The target is a bacterial DUF2622 domain-containing protein, or possibly one domain of it: MTNFVTRVELHSATSDDYEALHTHMAAKGFKRTIVGGDGVTYNLPSATYSYVGNATTETVRDAARAAANSTGKSSWIVSTEGLSSWYLPNA

The starting binder is an antibody Fv, with each chain numbered sequentially: VH: DVQLQESGPGLVKPSQSLSLTCTVTGYSITSGHSWNWIRQFPGNELEWMGYINYIGDTYYNPSLKSRISITRDTSKNQFFLQLNPVTTEDTATYYCARLNTLLDALDYWGQGTLVTVSA VL: DIKMTQSPSLMSASPGEKVTMTCSASSSIGSLYWYQQKPRSSPKPWIYLTDKLVSGVPARFSGSGSGTSYSLTISSMEAEDAATYYCQQYKDNVITFGAGTKLEIK

Modelled complex:
Amino acid sequence: MTNFVTRVELHSATSDDYEALHTHMAAKGFKRTIVGGDGVTYNLPSATYSYVGNATTETVRDAARAAANSTGKSSWIVSTEGLSSWYLPNA
Amino acid sequence: DVQLQESGPGLVKPSQSLSLTCTVTGYSITSGHSWNWIRQFPGNELEWMGYINYIGDTYYNPSLKSRISITRDTSKNQFFLQLNPVTTEDTATYYCARLNTLLDALDYWGQGTLVTVSA
Amino acid sequence: DIKMTQSPSLMSASPGEKVTMTCSASSSIGSLYWYQQKPRSSPKPWIYLTDKLVSGVPARFSGSGSGTSYSLTISSMEAEDAATYYCQQYKDNVITFGAGTKLEIK
């Protein structure tokens, strides 16, 4: 099991397009929250997602691309595998 | 290694109920993903029948909605198909398969079981 | 409810030929999946997320497409590639398959 953080930027998009993105990402198992080592759940910034699972970083990135494509908007995507550190509010 | 195995009777009479079991090993059906039934007709056409997801929510092909039920027994790591009533047009090879929700792909399939609906 | 149309339904190719088959969706989808099936076997995952090869799939295979139009290509046909290829989509909790393209070796 590996931790991933993914950021998706949609281009020429409205707030409704980002809500659709969140729905498509959630369907793939991405979360808009992250769980810390303390067991506490925190809210990630806009269009930033966590994923925990057996996958390569390339597969996680491409799954996010498919979710973005379902909105009909072009996108830029970065996925990172590994440990994260943050300053975020409780969920 | 994830494995799926179909089981059930290979012969069913018209107007009766078809019941099949999928036994899953190597992955808990409550840990993630969606757990699907798919059939393949004698002409090789594939039809998705429906799934039960890891939470227990069910989704069915609209063409089968009035006749299909998919359930599970999480203690045995099994999920089930019930199709009632059946006709000879339901003769097919029945597969169970896992939909990987990250990929939106059916990544593990059972070997399939032939069900013949005949008088 | 998205209809998937595969073309052609049947095709043949000689060893070394380039093969292309298509899959069209009745409305836009996010990506497409391909399965290879040989006789008396279950379908095997072949291409996922439109253009990514499943581990163990030969590099001569590729996938492409977007929106409503997708294709599977074999750069140089080999005898072992003779099979039926199905496309699949998943949108709004519904899975739909194409009718298949049967590929034979000449």
């Amino acid at each position: 099991m590996t931790n991933f953080v993914t950021r998706v930027e949609l281009h020429s998009a409205t707030s409704d397009d980002y809500e659709a993105l969140h729905t498509h990402m959630a369907a793939k198992g991405f979360k808009r929250t992250i769980v810390g080592g303390d067991g506490v759940t925190y809210n990630l910034p806009s269009a930033t997602y966590s994923y925990v699972g057996n996958a390569t970083t390339e597969t996680v990135r491409d799954a996010a691309r498919a979710a973005a494509n379902s909105t009909g908007k072009s996108s830029w995507i970065v996925s990172t595998e590994g440990l994260s550190s943050w300053y975020l509010p409780n969920a | 290694d994830v494995q799926l195995q179909e089981s059930g009777p290979g012969l069913v009479k018209p107007s009766q109920s078809l019941s099949l079991t999928c036994t899953v090993t190597g992955y808990s059906i409550t840990s993630g993903h969606s757990w699907n039934w798919i059939r393949q007709f004698p002409g090789n056409e594939l039809e998705w029948m429906g799934y039960i997801n890891y939470i227990g929510d069910t989704y069915y092909n609209p063409s089968l909605k009035s006749r299909i039920s998919i359930t599970r027994d999480t203690s045995k790591n099994q999920f089930f198909l019930q199709l009632n009533p059946v006709t000879t047009e339901d003769t097919a090879t029945y597969y169970c398969a896992r939909l990987n929700t990250l990929l939106d792909a059916l990544d593990y399939w059972g070997q399939g079981t032939l069900v013949t609906v005949s008088a | 409810d998205i209809k998937m149309t595969q073309s052609p339904s049947l095709m043949s190719a000689s060893p070394g030929e380039k093969v292309t088959m298509t899959c069209s969706a009745s409305s836009s989808i996010g990506s497409l999946y391909w399965y290879q099936q040989k006789p008396r076997s279950s379908p095997k995952p072949w291409i996922y997320l439109t253009d990514k090869l499943v581990s163990g799939v030969p590099a001569r295979f590729s996938g492409s497409g977007s929106g409503t139009s997708y294709s599977l290509t074999i750069s140089s046909m080999e005898a072992e590639d003779a099979a039926t290829y199905y496309c699949q989509q998943y949108k709004d909790n519904v899975i739909t398959f194409g009718a298949g393209t049967k590929l034979e070796i000449k």

The site is mostly helical. The target's helices present charged Lys28, Asp62 and Arg65, polar Thr59 and Asn69, and small Ala63 and Ala66, while a strand adds Tyr51. All structures here come from a model, and every effect on binding is a prediction from scoring those structures, with nothing measured.

At the start, heavy-chain Leu102 in CDR-H3 hydrogen-bonds through its backbone to the target's Lys28 and rests against Phe30, Tyr51 and Ala63. Heavy-chain Asp104 forms a salt bridge with Lys28. In CDR-L2, light-chain Leu49 lies against the target's Asp62, and light-chain Lys52 pairs with that aspartate while sitting near the like charge of Arg61.

The first variant has lysine in place of heavy-chain Ile55 and aspartate in place of light-chain Leu49, and it scores above the start. Position 55, in CDR-H2, makes no lasting contact with either side chain, and Asp49 gives up the leucine's packing. The antibody shifts: light-chain Lys52 leaves the target's Asp62 and Arg61, while heavy-chain Tyr54 reaches Ala26 and Gly29 and heavy-chain Thr101 bonds to Lys28. The gain may come from this repositioning, but neither edit can be credited alone. Both carry forward.

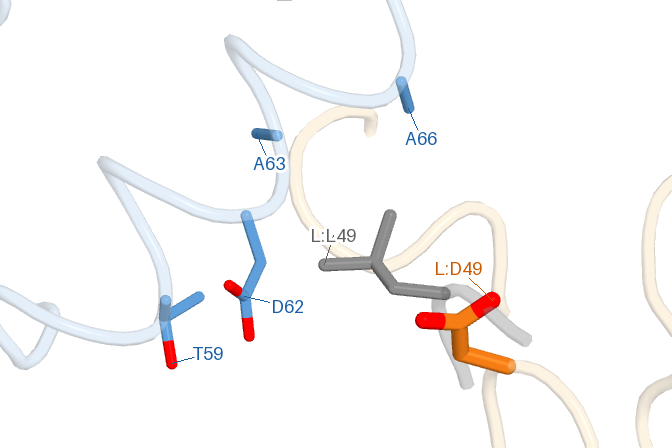
Aspartate in place of light-chain Leu49, with the old side chain gray, the new one orange, and target residues Thr59, Asp62, Ala63 and Ala66 blue. Each close-up shows one of several predicted models, with close polar atoms joined by dashes; a bond that most other predictions lack is treated as absent in the text.

Aspartate in place of light-chain Thr50 leaves predicted affinity about level. Neither residue at this CDR-L2 position holds a contact with the target, so the added charge appears to have no partner. Threonine stays.

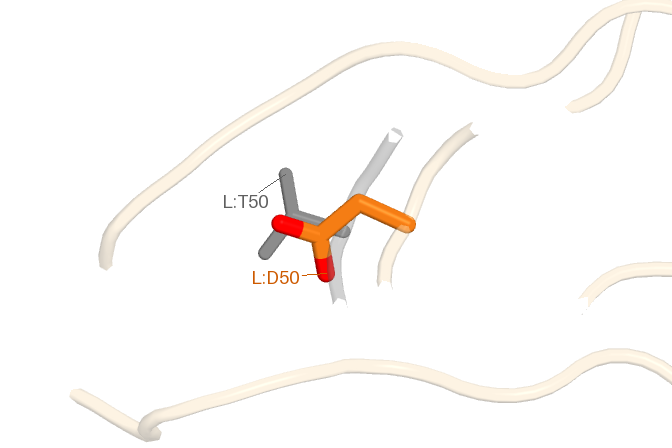
Aspartate in place of light-chain Thr50, with no target residue near enough to draw.

Serine in place of heavy-chain Tyr54 is predicted to be harmful. The tyrosine reaches from CDR-H2 to hydrogen-bond with the target's Ala26 backbone and lie against Gly29. Serine, probably too short, does neither, and the backbone bond from heavy-chain Thr101 to Lys28 also disappears. Tyrosine is kept.

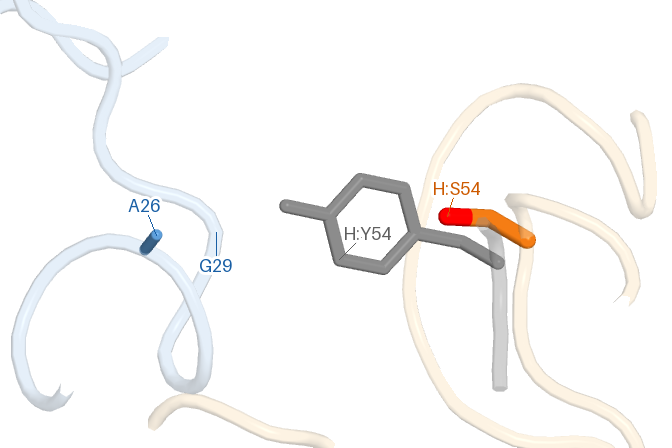
Serine in place of heavy-chain Tyr54, near the target's Ala26 and Gly29.

The next variant combines serine in place of heavy-chain Thr101, leucine in place of light-chain Asp49 and asparagine in place of light-chain Lys52. Predicted affinity rises. Ser101 keeps a backbone bond to the target's Lys28 but loses the threonine's other contacts with it. The restored Leu49 covers Asp62 and Ala66, and Asn52 hydrogen-bonds to Arg65, where the lysine had no contact. A neutral amide plausibly suits an arginine neighbour better than a positive charge does.

The antibody moves again. Heavy-chain Tyr54 loses its contacts and Leu102 leaves the target's Tyr51, but Leu102 gains a backbone bond to Lys28, heavy-chain Leu103 meets Asp62, and light-chain Ser31 bonds to Asn69. The edits share the credit and together form the best design so far.

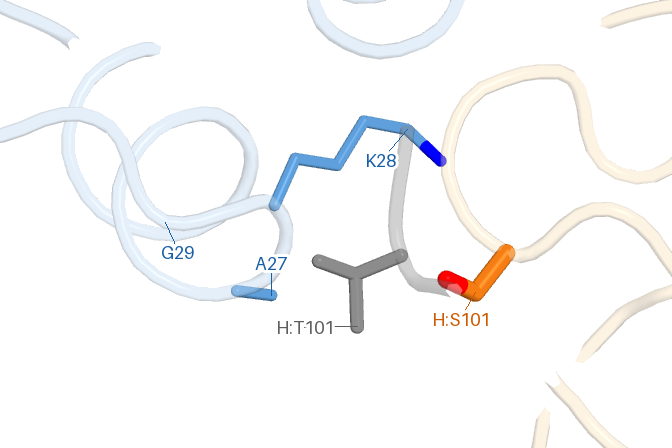
Serine in place of heavy-chain Thr101, beside the target's Ala27, Lys28 and Gly29.

With asparagine in place of light-chain Thr50, the variant scores above the best design so far and replaces it. Threonine has no steady contact, whereas asparagine just grazes the target's Asn69. Two amides make compatible neighbours, though so faint a contact does not fully explain the gain.

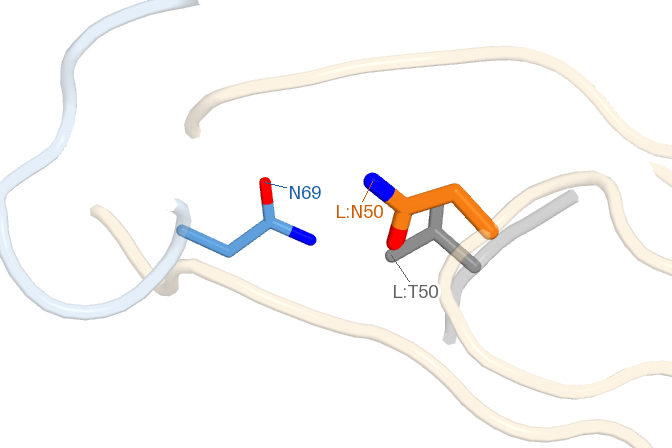
Asparagine in place of light-chain Thr50, near the target's Asn69.

Isoleucine in place of both heavy-chain Leu102 and Leu103 makes predicted affinity fall sharply. Ile102 retains the backbone bond to the target's Lys28 and the contact with Ala63, but packs against Thr59 instead of Lys28. Ile103 still meets Asp62. These modest changes hardly account for the loss; branching closer to the backbone may fit the loop poorly. Both leucines stay.

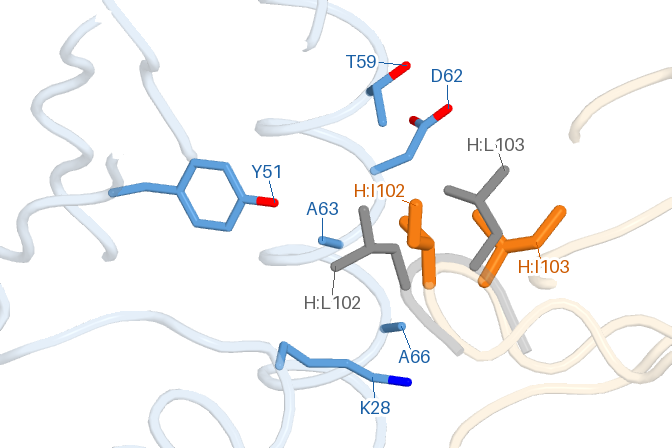
Isoleucine in place of heavy-chain Leu102 and Leu103, among target residues including Lys28, Thr59, Asp62 and Ala63.

A variant with tryptophan in place of heavy-chain Ser101 and aspartate in place of light-chain Ser31 scores far below the best design so far. The serines bond to the target's Lys28 and Asn69, respectively. The model cannot place the edited antibody reliably, so there are no new contacts to interpret. Bulk at one position or charge at the other could be responsible, and both edits are dropped.

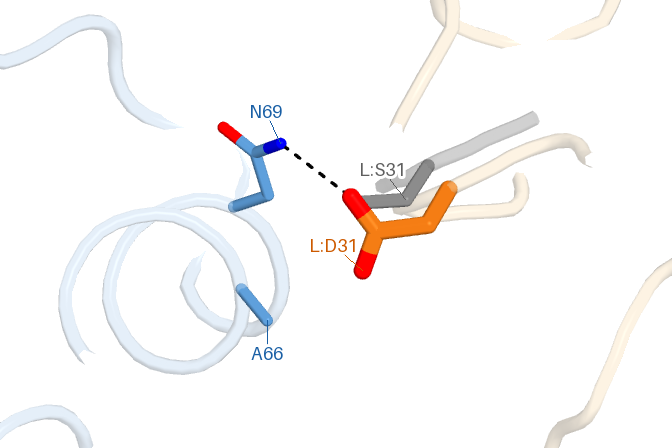
Aspartate in place of light-chain Ser31, by the target's Ala66 and Asn69.

Arginine in place of light-chain Gly30, together with lysine in place of light-chain Asn52, is predicted to be very harmful. Gly30, in CDR-L1, only brushes the target's Asn69, and Asn52 by now only brushes Asp62 and Arg65. No dependable arrangement emerges for the variant. Added positive charge near a helix bearing Arg61 and Arg65 is one possible cause, and losing glycine's flexibility is another. Neither edit is kept.

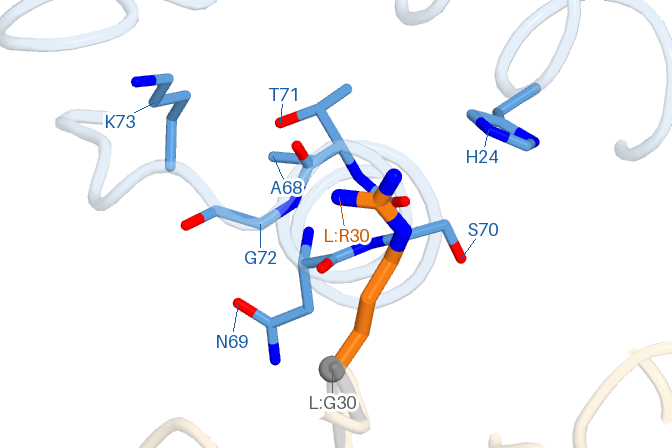
Arginine in place of light-chain Gly30, overlaid on the earlier design's pose near target residues including Asn69, Ser70 and Lys73.

Predicted affinity falls steeply with arginine in place of heavy-chain Leu102. The arginine hydrogen-bonds to the target's Tyr51 and touches Thr59, but the backbone bond to Lys28 and the packing against Lys28 and Ala63 are gone. Light-chain Tyr48 also stops packing against Asp62. Leucine, which stays, seems better suited to a spot formed by an alanine methyl and the hydrocarbon stem of a lysine.

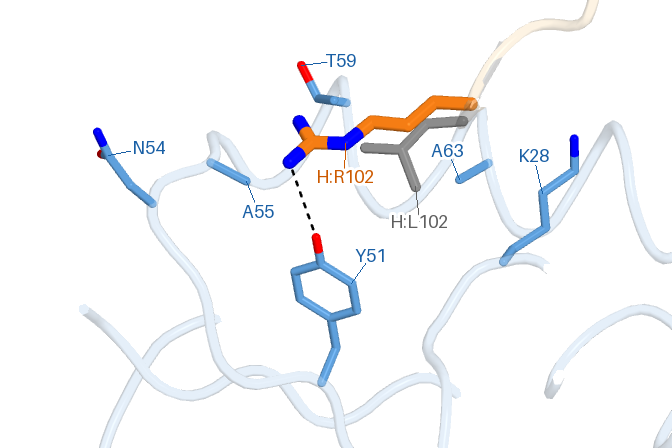
Arginine in place of heavy-chain Leu102, among target residues including Lys28, Tyr51, Thr59 and Ala63.

Valine in place of light-chain Asn50 scores below the best design so far and is set aside. The light touch on the target's Asn69 vanishes. Valine is branched like the earlier threonine, and both results fit a preference for asparagine's shape and amide here.

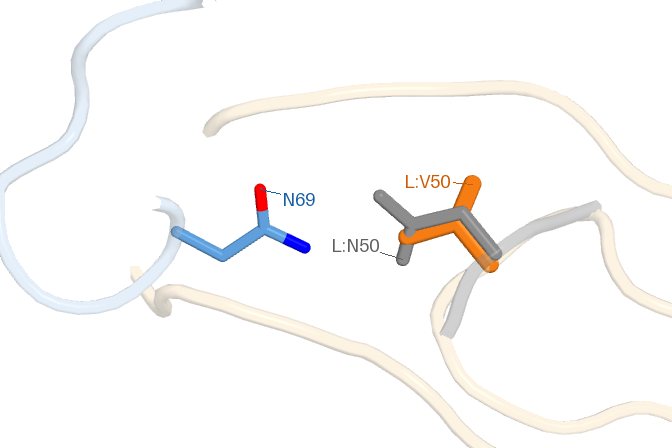
Valine in place of light-chain Asn50, near the target's Asn69.

Asparagine in place of light-chain Ser31, glutamate in place of light-chain Tyr48 and arginine in place of light-chain Asn50 are together predicted to be harmless, with no clear gain. Asn31 keeps the bond to the target's Asn69 and adds packing and a hydrogen bond at Ala66. Arg50 bonds to Asn69 but approaches the like charge of Arg65, to which light-chain Asn52 now bonds. Glu48 loses the framework tyrosine's hydrogen bond and packing with Asp62. Gains and losses may cancel, and the best design so far stands.

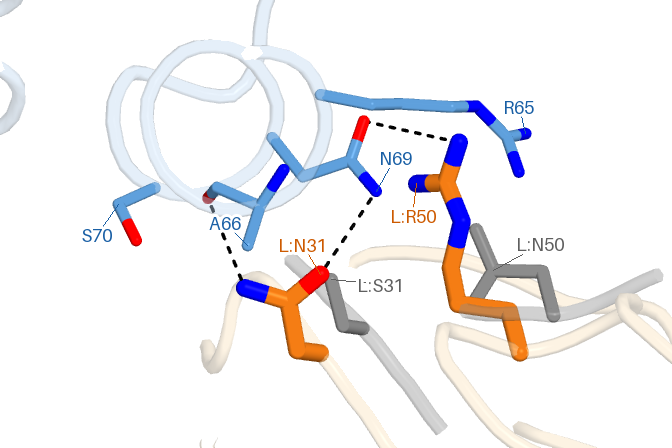
Asparagine in place of light-chain Ser31 and arginine in place of light-chain Asn50, beside the target's Arg65, Ala66, Asn69 and Ser70.

Another variant carries glutamine in place of heavy-chain Leu102, phenylalanine in place of light-chain Ser31 and asparagine in place of light-chain Leu49. It scores far lower and is discarded. Its placement is too uncertain to give contacts. The edits make two nonpolar packing residues polar and remove the hydroxyl at the position that bonds to the target's Asn69; any of these could matter.

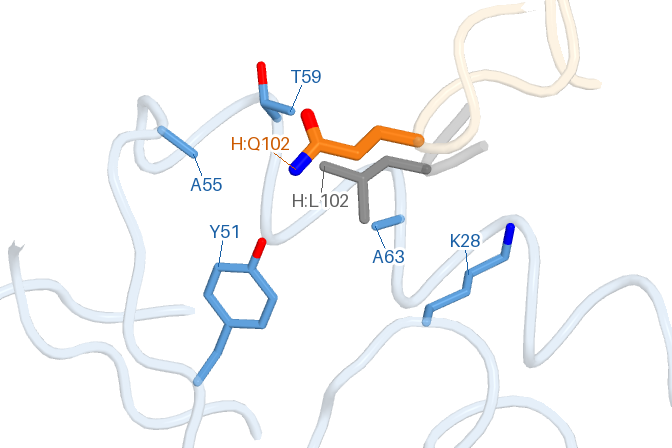
Glutamine in place of heavy-chain Leu102, overlaid on the earlier design's pose near target residues including Lys28, Tyr51 and Ala63.

Histidine in place of light-chain Ser31, on its own, is predicted to be strongly harmful. The ring settles against the target's Ala66 and the hydrogen bond to Asn69 is lost. A new backbone bond from light-chain Leu49 to Arg65 does not compensate. This suggests that position 31 needs a compact group able to bond with Asn69, and serine remains.

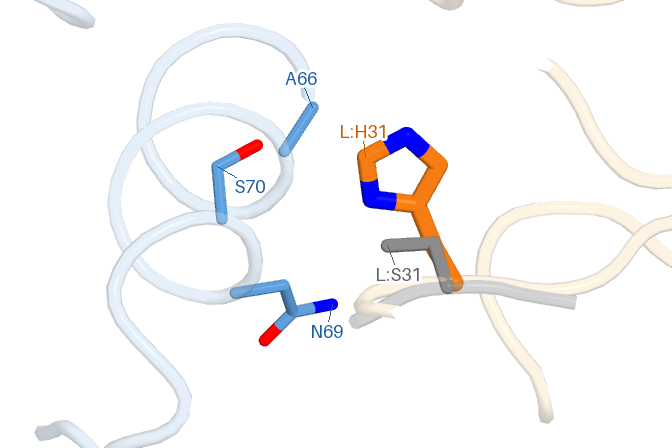
Histidine in place of light-chain Ser31, next to the target's Ala66, Asn69 and Ser70.

With tyrosine in place of heavy-chain Asp104, histidine in place of light-chain Gly30 and leucine in place of light-chain Asn50, predicted affinity falls a long way. The model finds no trustworthy binding position. Tyrosine cannot reproduce the salt bridge to the target's Lys28, but the other edits alter residues bordering Asn69, so the cause is unresolved. None is retained.

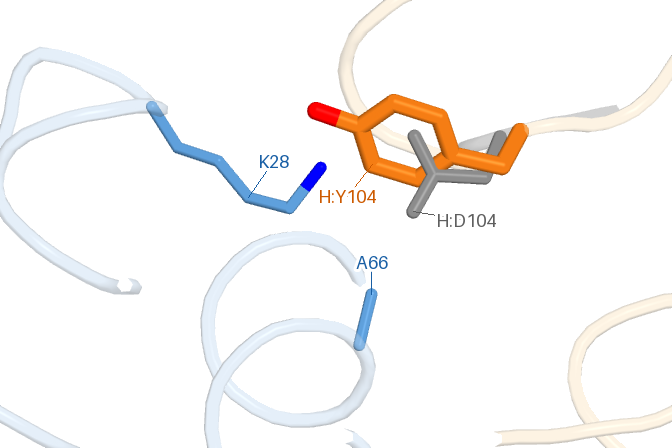
Tyrosine in place of heavy-chain Asp104, overlaid on the earlier design's pose near the target's Lys28 and Ala66.

Glutamine in place of light-chain Asn52 scores about the same as the best design so far. The longer amide turns glancing contacts with the target's Asp62 and Arg65 into hydrogen bonds, and the light-chain Leu49 backbone also bonds to Arg65. Such bonds may do little more than replace bonds to water. Asparagine stays.

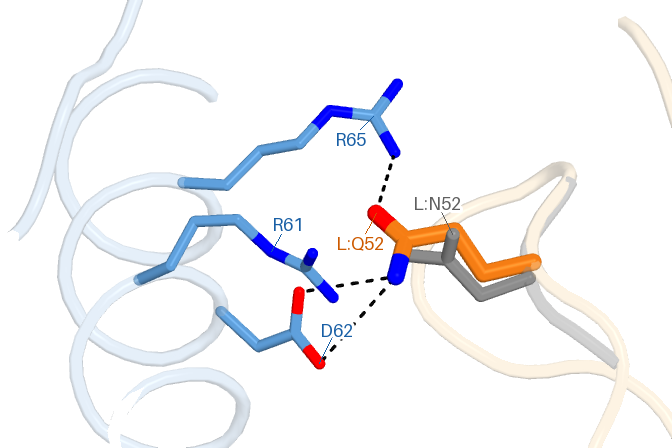
Glutamine in place of light-chain Asn52, facing the target's Arg61, Asp62 and Arg65.

Serine in place of light-chain Tyr48, isoleucine in place of light-chain Leu49 and glutamine in place of light-chain Asn50 together score far below the best design so far. Ser48 loses hold of the target's Asp62, Ile49 keeps Asp62 but trades Ala66 for Arg65, and Gln50 still only skims Asn69. Heavy-chain Leu103 gains Thr59 and light-chain Asn52 bonds to Asp62. Poorer packing along the helix is a plausible cause, though no edit is isolated, and all are dropped.

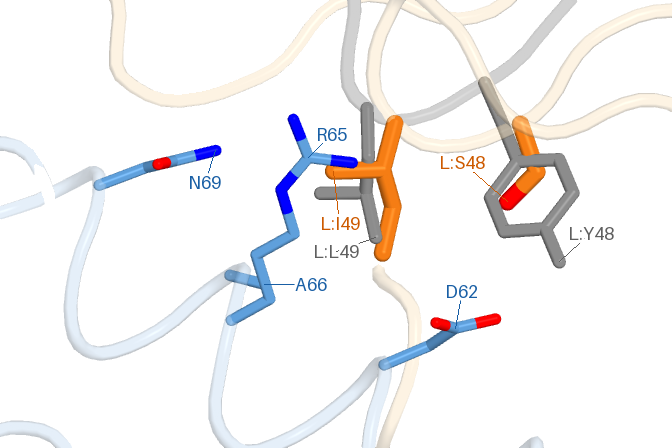
Isoleucine in place of light-chain Leu49 and serine in place of light-chain Tyr48, along the target's Asp62, Arg65, Ala66 and Asn69.

Tryptophan in place of heavy-chain Ser101, glutamine in place of light-chain Gly30 and arginine in place of light-chain Tyr48 bring a large fall in predicted affinity. Trp101 keeps the backbone bond to the target's Lys28 and adds packing, Gln30 lies against Asn69 and Ser70, and light-chain Asn52 bonds to Asp62 and Arg65. Arg48, despite its complementary charge, scarcely reaches Asp62. Apart from that weakened contact, little here explains the fall, and the edits are not kept.

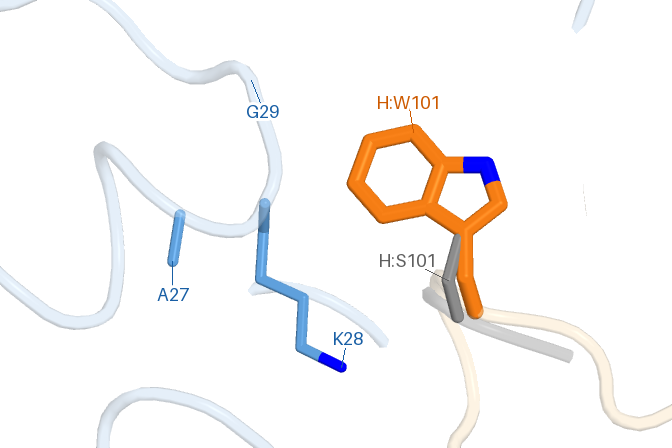
Tryptophan in place of heavy-chain Ser101, beside the target's Ala27, Lys28 and Gly29.

The best design overall is the variant that introduced light-chain Asn50, and it also carries heavy-chain Lys55 and Ser101 and light-chain Asn52. It scores far above the start, with moderate confidence in the modelled interface.

Its sequence is: VH: DVQLQESGPGLVKPSQSLSLTCTVTGYSITSGHSWNWIRQFPGNELEWMGYINYKGDTYYNPSLKSRISITRDTSKNQFFLQLNPVTTEDTATYYCARLNSLLDALDYWGQGTLVTVSA VL: DIKMTQSPSLMSASPGEKVTMTCSASSSIGSLYWYQQKPRSSPKPWIYLNDNLVSGVPARFSGSGSGTSYSLTISSMEAEDAATYYCQQYKDNVITFGAGTKLEIK

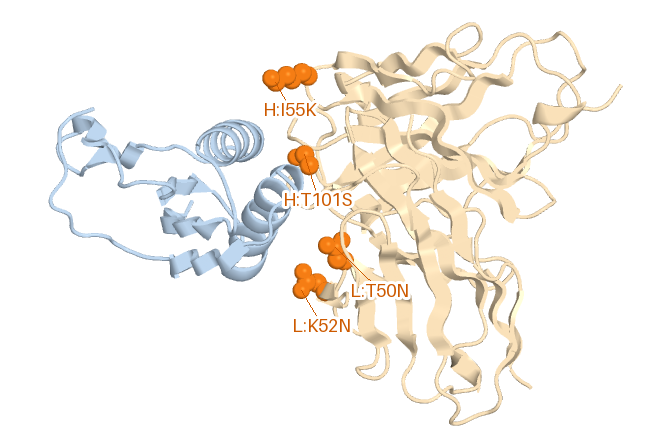
The final complex, with the target pale blue, the binder pale orange, and side chains that differ from the start as orange spheres.

The predictions favor a binder that holds the target's Lys28 with CDR-H3, through backbone bonds from heavy-chain Ser101 and Leu102 and a salt bridge from Asp104. Leucine is the preferred side chain at 102, against Lys28 and Ala63. Heavy-chain Leu103 and light-chain Tyr48 and Leu49 cover the target's Asp62, with Leu49 extending to Ala66, and light-chain Asp51 supplies a negative charge for Arg65. Several of these roles rest on modelled contacts and were never tested singly. Around the target's Asn69, the predictions favor a compact hydrogen-bonding residue at light-chain 31 and asparagine at 50, while either neutral amide serves at 52.

They disfavor arginine at heavy-chain 102, paired isoleucines at 102 and 103, histidine at light-chain 31 and valine at 50. Every combination that enlarges light-chain Gly30 or puts tryptophan at heavy-chain 101 also scores poorly, although those edits were never isolated. On this target, added contacts alone are a poor guide to predicted affinity.